Researcher: Which surface does this 91-residue minibinder cover? Its target is the glycosyl hydrolases family 38 C-terminal beta sandwich domain-containing protein from a Chloroflexota bacterium.

Target: MSLVLCSSAHVVVDTIKQAEDGNGLIVRMYEAYGQRGPVTLAFARPIRRAILCNLIEENGEDLRTEGKSLTLSLTPYQLRSLRVELL

Starting binder: SFFSGVLNTILSVVKSSKFKEKKSEIKKEYKEDGISEKDVDDFLNDLEKAAGKDDLKQIDQVLNNLVKKVPGLTPAFLLGLLASMVAIVQQ

This is the structural model for those sequences.
Amino acid sequence: MSLVLCSSAHVVVDTIKQAEDGNGLIVRMYEAYGQRGPVTLAFARPIRRAILCNLIEENGEDLRTEGKSLTLSLTPYQLRSLRVELL
Amino acid sequence: SFFSGVLNTILSVVKSSKFKEKKSEIKKEYKEDGISEKDVDDFLNDLEKAAGKDDLKQIDQVLNNLVKKVPGLTPAFLLGLLASMVAIVQQ
């Protein structure tokens, strides 16, 4: 069972699933309250790599990680998909 | 507060009967990540006290106090330690 904690009450983690190609987890999330700013996600194991991806799981920009956590910024109502590879 | 999204989860986990059962495993994990035995003991005891009161504001204060107390501990790093605690209790 996959676990993620989200620091922000205004952000909803909608989906956690294995990536279609088997490489990592896909985490889908959105900002729900019309707010802007950083949000931190934390996993139960250290992060090897975290990557923004599109809806068809194509990799974009790498995200900065800190141990088991990653941080990204959201704008009002923004949807984000991430690929997260855990150690 | 940085931790606003997790306070209800922490309350539920700390109130769970499995929390007391798993405390030694949680302590081991936190000590391996560099938090002193005294700081971990104080932290878990303070969380239990706050959770016993159903006091989310006090839970938030306990989290922020640990960040202030432990050199080099960031809120993001502590969120990771909290994820480990939740995983240990819910396994």
């Amino acid at each position: 069972m996959s676990l993620v904690l989200c620091s922000s009450a205004h952000v909803v983690v909608d989906t956690i699933k294995q990536a279609e190609d088997g490489n990592g987890l896909i985490v889908r999330m959105y900002e729900a309250y019309g707010q802007r700013g950083p949000v931190t996600l934390a996993f139960a194991r250290p992060i090897r790599r975290a990557i923004l991806c599109n809806l068809i799981e194509e990799n974009g920009e790498d995200l900065r990680t800190e141990g088991k956590s990653l941080t990204l910024s959201l704008t009002p109502y923004q949807l984000r998909s991430l690929r997260v590879e855990l150690l | 507060s940085f931790f606003s999204g997790v306070l209800n989860t922490i309350l539920s986990v700390v109130k769970s009967s499995k929390f007391k059962e798993k405390k030694s495993e949680i302590k081991k994990e936190y000590k391996e990540d560099g938090i002193s035995e005294k700081d971990v003991d104080d932290f878990l005891n303070d969380l239990e006290k706050a959770a016993g009161k159903d006091d989310l504001k006090q839970i938030d204060q306990v989290l922020n106090n640990l960040v202030k107390k432990v050199p080099g501990l960031t809120p993001a790093f502590l969120l990771g330690l909290l994820a480990s605690m939740v995983a240990i209790v819910q396994q």

Modeller: It covers the target's N-terminal loop around Leu5 and Ser7, the stretch from Thr40 to Phe43, and a polar patch of Glu66, Lys68 and Ser69, mainly using its own N-terminal loop and helix 5. All structures and outcomes here are computed predictions, not measurements.

Researcher: True or false: the binder mutant with K31R, I35V and D39N would outperform the start.

Modeller: True, it is predicted to bind better and becomes the current lead. These positions, in helix 2, a loop and helix 3 respectively, make no lasting target contact before or after, so contacts do not explain the gain.

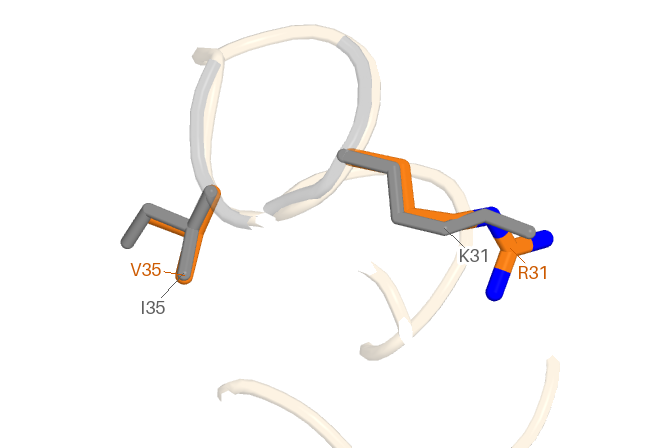
K31R and I35V, with old side chains gray and new ones orange; target residues, blue elsewhere, are too distant to appear. Here and below, any dashes link polar atoms that lie close in one sampled model; a bond that most other predictions lack is treated as absent in the text.

Researcher: Should V6I, A76I and A83L together keep, gain or lose binding?

Modeller: They are likely to lose much of it. Binder Val6, in the N-terminal loop, rests on target Leu5. In helix 5, Ala76 hydrogen-bonds through its backbone to target Ser69, and Ala83 nestles against target Leu5, Ala42 and Phe43. The mutant cannot be placed reliably, perhaps because of crowding.

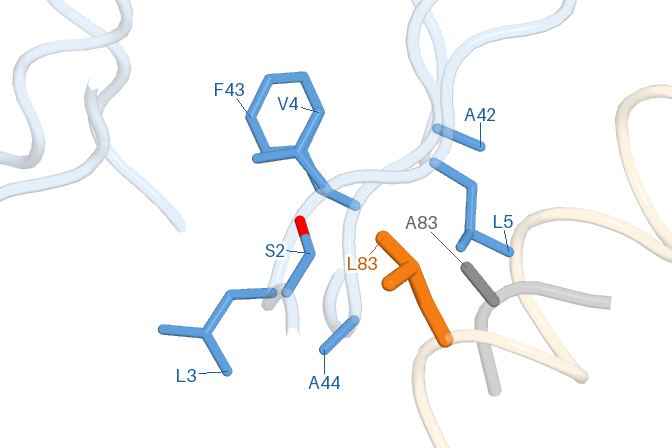
A83L with target Leu5, Ala42 and Phe43.

Researcher: Evaluate the effect of Y30F and L63I on affinity.

Modeller: Predicted affinity falls sharply. Neither position, in helices 2 and 4, consistently touches the target, yet the docking becomes uncertain. Contacts offer no explanation.

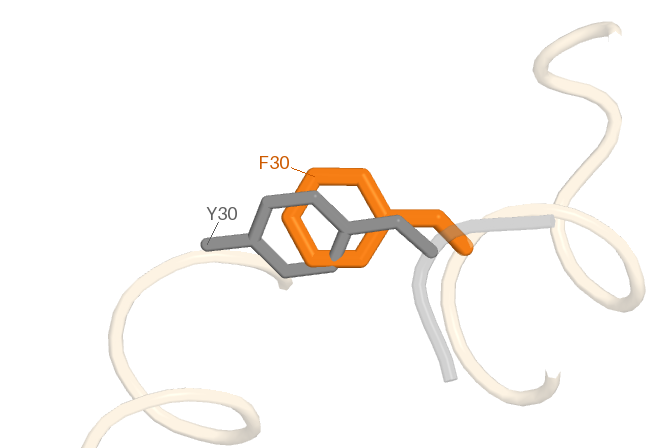
Y30F, with no target residue near enough to draw.

Researcher: True or false: E29R with L82M would beat the current lead.

Modeller: False, it is predicted to do far worse. Binder Glu29 in helix 2 forms a salt bridge with target Lys68, whereas arginine only grazes target Ala44. Helix 5 position 82 skims target Leu5 either way, so charge reversal is the likelier cause.

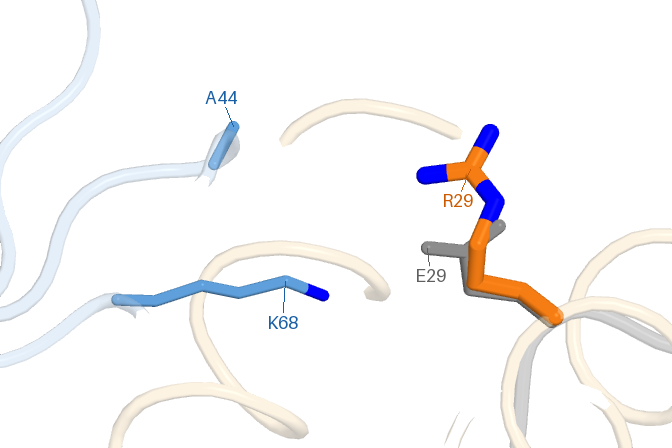
E29R with target Ala44 and Lys68.

Researcher: Would F2P, G80S and S84D keep, gain or lose binding?

Modeller: A large loss is expected. The binder's loop residue Phe2 lies against target Ser7 and Thr40. In helix 5, Gly80 lightly touches target Ala42, Phe43, Lys68 and Ser69, while Ser84 hydrogen-bonds to target Lys68 and the Ala44 backbone. No dependable arrangement emerges for the mutant, and any of the three could be responsible.

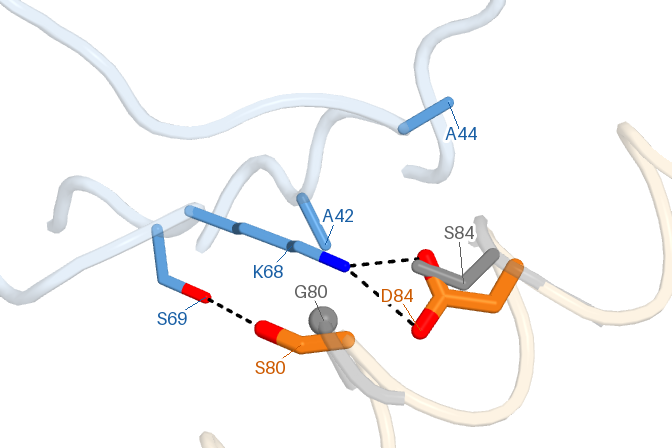
G80S and S84D with target Ala42, Ala44, Lys68 and Ser69.

Researcher: How do T9E and A76E affect affinity?

Modeller: Computed affinity drops steeply. Position 9 in helix 1 trades a faint touch on target Leu5 for a hydrogen bond to target Ser2. Binder Glu76 keeps the backbone bond and leans on target Thr40. However, the binder shifts, losing its Thr74 hydrogen bond to target Glu66 and its Val86 contact with target Leu3. The new contacts apparently fail to compensate.

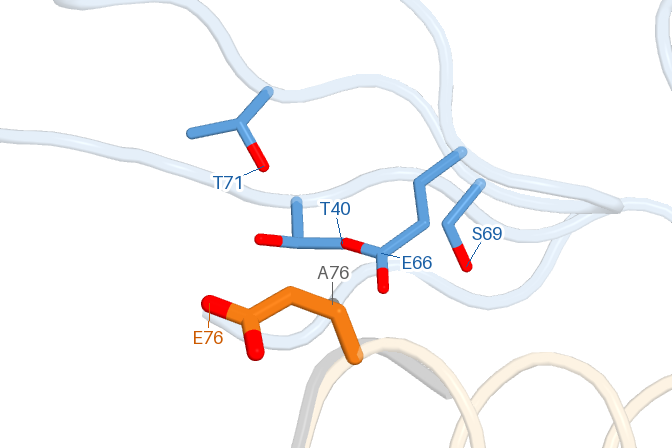
A76E with target Thr40, Glu66 and Ser69.

Researcher: True or false: A76G, V86E and A87L would improve on the current lead.

Modeller: False, predicted binding is far weaker. Binder Ala76 meets target Ser69, Val86 meets target Leu3, and Ala87 brushes target Leu3 and Ala44, but the mutant has no reliable placement. Glycine may loosen helix 5, and glutamate puts charge at a hydrophobic contact.

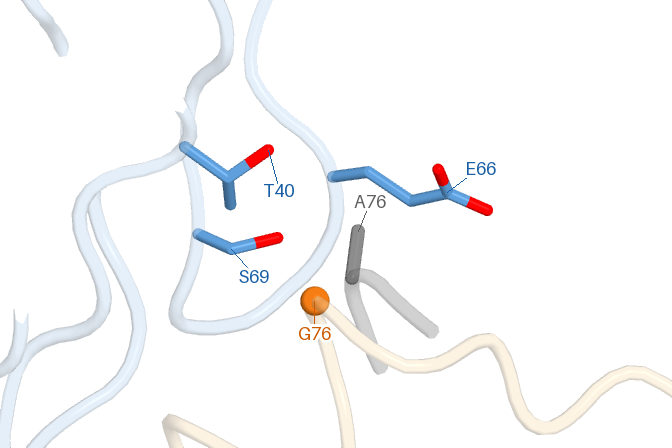
A76G with target Thr40, Glu66 and Ser69.

Researcher: Is binding kept, gained or lost with A76S and L82F?

Modeller: A heavy loss is predicted. Binder Ser76 retains the backbone bond to target Ser69. Phe82 presses on target Leu5, which the old leucine hardly reaches, while binder Val6 loses its hold there. The ring may displace a useful contact.

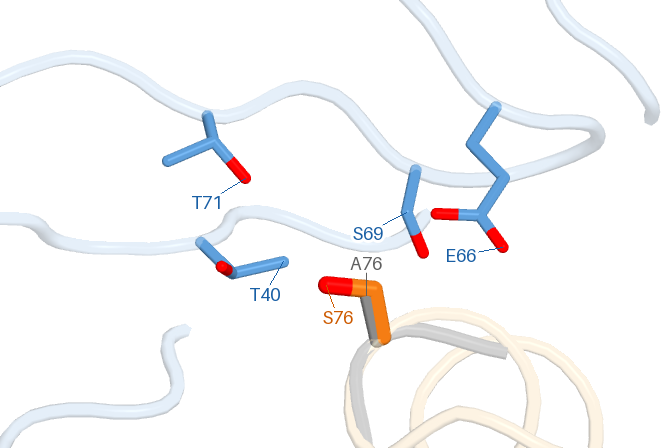
A76S with target Thr40, Glu66 and Ser69.

Researcher: Evaluate F77K with G80R, both in helix 5.

Modeller: Modelled affinity decreases greatly. Binder position 77 loses its slight touch on target Glu66, and Arg80 lies against target Lys68. The binder's Asp33 salt bridge to that lysine disappears, as do the hydrogen bonds to target Glu66 and Ser69. Arginine may prop apart surfaces that glycine lets approach.

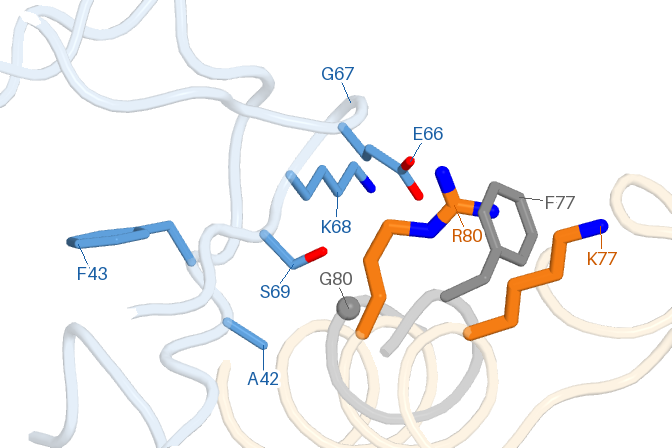
G80R and F77K with target Glu66, Lys68 and Ser69.

Researcher: True or false: S84L with A87W would outperform the current lead.

Modeller: False, it is expected to fall far short. Leucine cannot make binder Ser84's side-chain hydrogen bonds, and tryptophan adds bulk where Ala87 just reaches target Leu3 and Ala44. Either could matter, but the mutant's docking is too uncertain to tell.

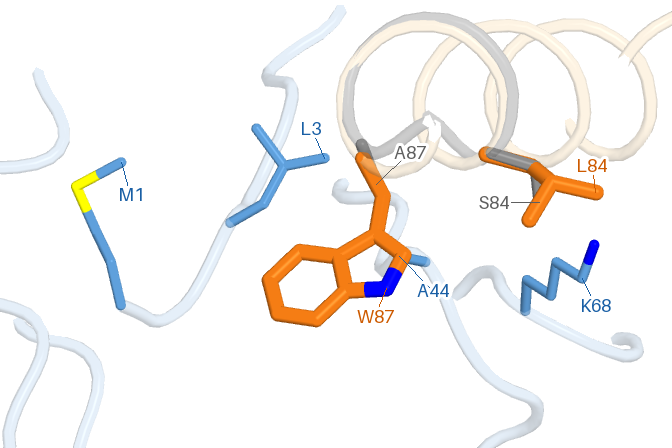
A87W and S84L, overlaid on the current lead's pose, with target Leu3, Ala44 and Lys68.

Researcher: Should E29Y with A83M keep, gain or lose binding?

Modeller: It is predicted to lose binding. Binder Met83 keeps alanine's partners and adds target Ser2, Leu3, Val4 and Ala44. Binder Leu79 gains target Leu41, and Gln90 bonds to the target's Ser2 backbone. Yet both salt bridges to target Lys68 vanish, along with the binder's Ser84 bond to target Ala44 and Val86 contact with target Leu3. Those losses seem to outweigh the broader packing.

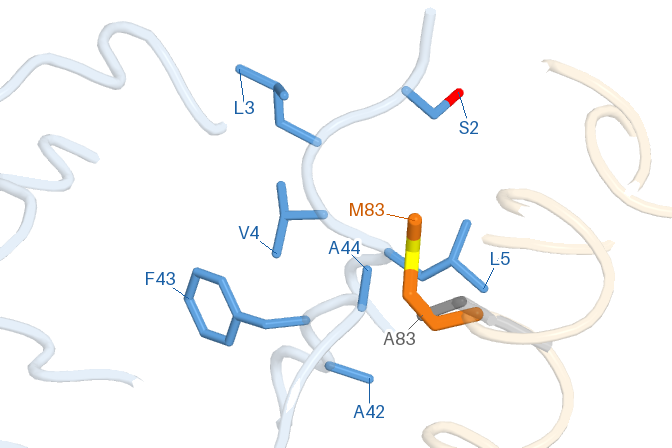
A83M with target Ser2 through Leu5 and Ala42 through Ala44.

Researcher: What do S17K and F77K do to affinity?

Modeller: Predicted affinity increases, and both substitutions join the current lead. Position 17 in helix 2 stays off the interface. Binder Lys77 settles against target Glu66, which phenylalanine only grazes, although binder Asp33 loses its salt bridge and Val86 leaves target Leu3. Complementary charge may help, but neither substitution is tested alone. The earlier loss with F77K now points toward G80R.

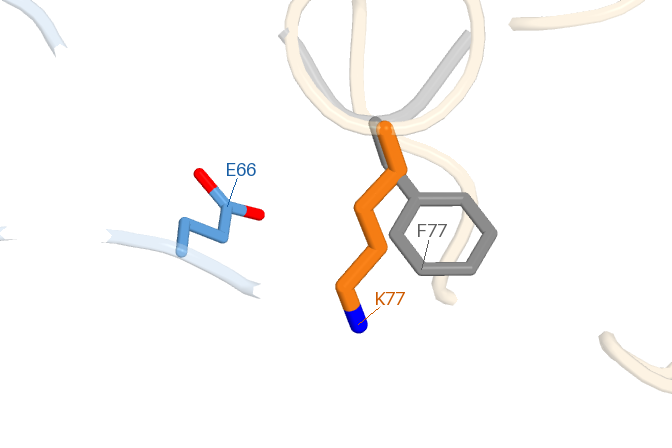
F77K with target Glu66.

Researcher: True or false: G5K with T74N would beat this new lead.

Modeller: False, it is predicted to underperform. The binder's loop residues Ser4 and Gly5 pair backbone to backbone with target Ser7. Lys5 instead contacts target Cys6, Ser8 and Ala9 and bonds to the target's Ser8 and Val11 backbones, while binder Ser4 loses its bonds. The binder's other altered loop residue, Asn74, scarcely reaches target Glu66. Binder Asp33 regains its bridge, but Val86 leaves target Leu5. The original hydrogen bonds appear preferable.

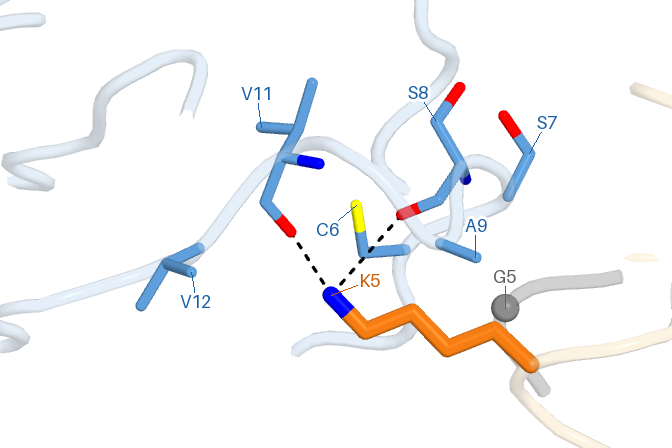
G5K with target Cys6 through Ala9 and Val11.

Researcher: Would L79Q with Q90L keep, gain or lose binding?

Modeller: A large loss is expected. Binder Leu79 in helix 5 sits among target Leu5, Ser7, Thr40 and Ala42. Glutamine bonds to the target's Leu5 and Thr40 backbones, but burying an amide may cost more than those bonds return. Binder Leu90 also forfeits the bond to target Ser2, though Val86 regains target Leu3.

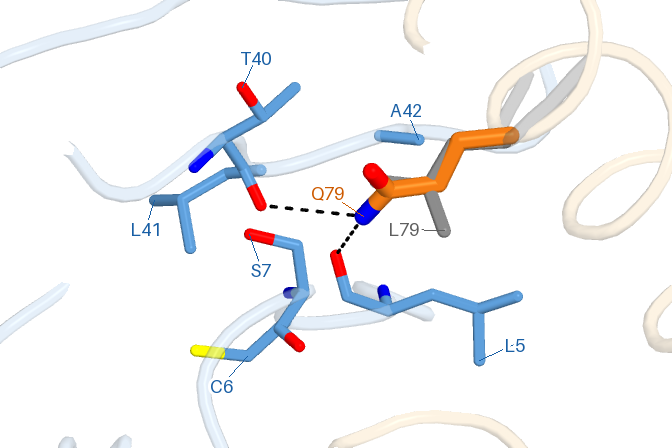
L79Q with target Leu5, Ser7, Thr40 and Ala42.

Researcher: Evaluate the effect of S4T and L79F.

Modeller: Computed affinity decreases sharply. Binder Ser4 bonds to the target's Ser7 and Ala9 backbones, and Leu79 fits beside target Leu5, but the mutant finds no convincing placement. Branching might distort the loop, or the ring might overfill leucine's space.

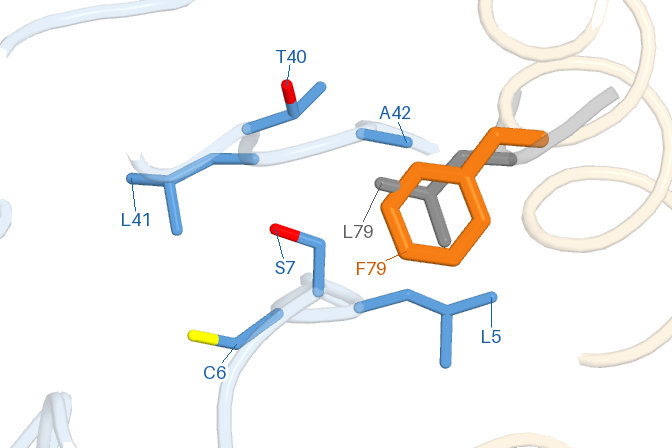
L79F with target Leu5, Ser7, Thr40 and Ala42.

Researcher: True or false: G5H with G80D would outperform the current lead.

Modeller: False, predicted binding is much poorer. Side chains appear where the binder's loop pairs with target Ser7 and where helix 5 passes target Ala42. Crowding is plausible, though the new contacts cannot be assigned.

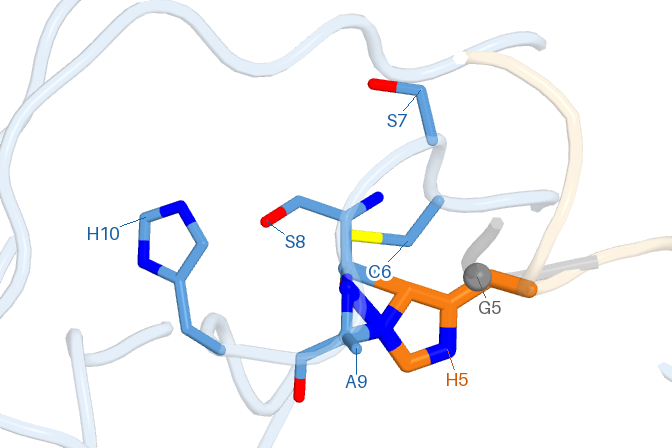
G5H with target Cys6 through His10.

Researcher: Is binding kept, gained or lost with A87K and Q90W?

Modeller: A loss is predicted. Near the end of helix 5, Lys87 contacts target Ala44 more fully than alanine, and binder Val86 regains target Leu3. Trp90, however, gives up glutamine's bond to target Ser2 and finds no steady partner, which may explain the decline.

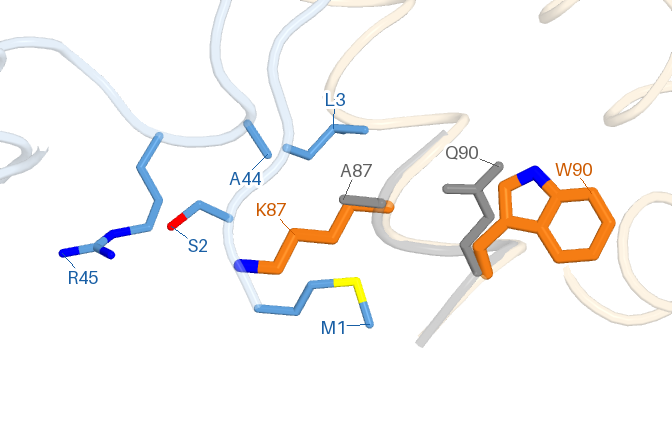
A87K and Q90W with target Ser2, Leu3 and Ala44.

Researcher: How do V6L, G80K and Q90D affect affinity?

Modeller: Modelled affinity falls greatly. They alter the binder's contact with target Leu5, its close approach to target Lys68 and its bond to target Ser2, leaving no trustworthy docking. Lysine may bring both crowding and charge repulsion, but its effect is not isolated.

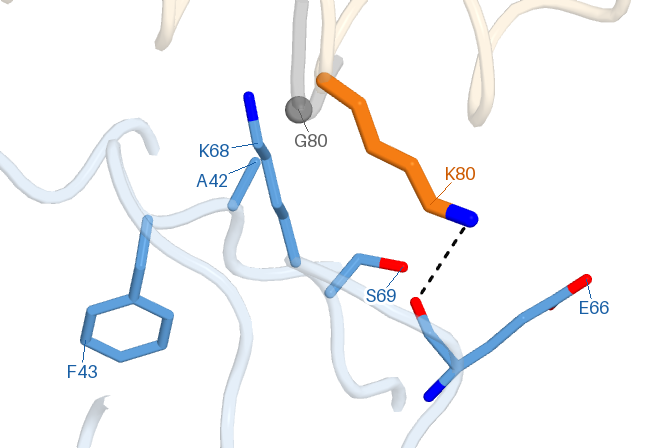
G80K with target Ala42, Phe43, Lys68 and Ser69.

Researcher: Which design is best overall?

Modeller: The one carrying S17K, K31R, I35V, D39N and F77K. It is predicted to bind far better than the start, with a confidently modelled interface.

Final binder: SFFSGVLNTILSVVKSKKFKEKKSEIKKEYREDGVSEKNVDDFLNDLEKAAGKDDLKQIDQVLNNLVKKVPGLTPAKLLGLLASMVAIVQQ

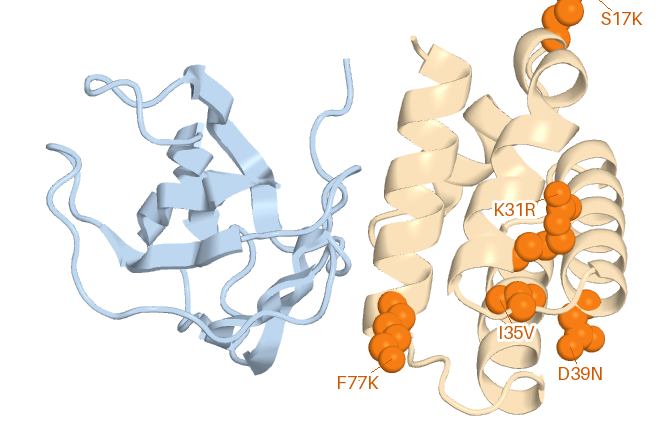
The final complex, target pale blue and binder pale orange, with side chains that differ from the start as orange spheres.

Researcher: What does this target want from a binder?

Modeller: The predictions favor a binder loop whose Ser4 and Gly5 pair with the target's Ser7 backbone, flanked by hydrophobic Phe2 and Val6. In helix 5, they favor Leu79, Ala83 and Val86 against target Leu5, with small residues, Ala76 and Gly80, where the surfaces approach.

Around that center, they favor polar partners: binder Glu29 and Ser84 for target Lys68, Thr74 and Lys77 for target Glu66, and Gln90 for the target's Ser2 backbone.

Because the substitutions come in groups, these preferences are inferences. The predictions argue against enlarging binder position 80, making 79 polar or aromatic, removing the negative charge at 29, or adding contacts at the expense of existing hydrogen bonds.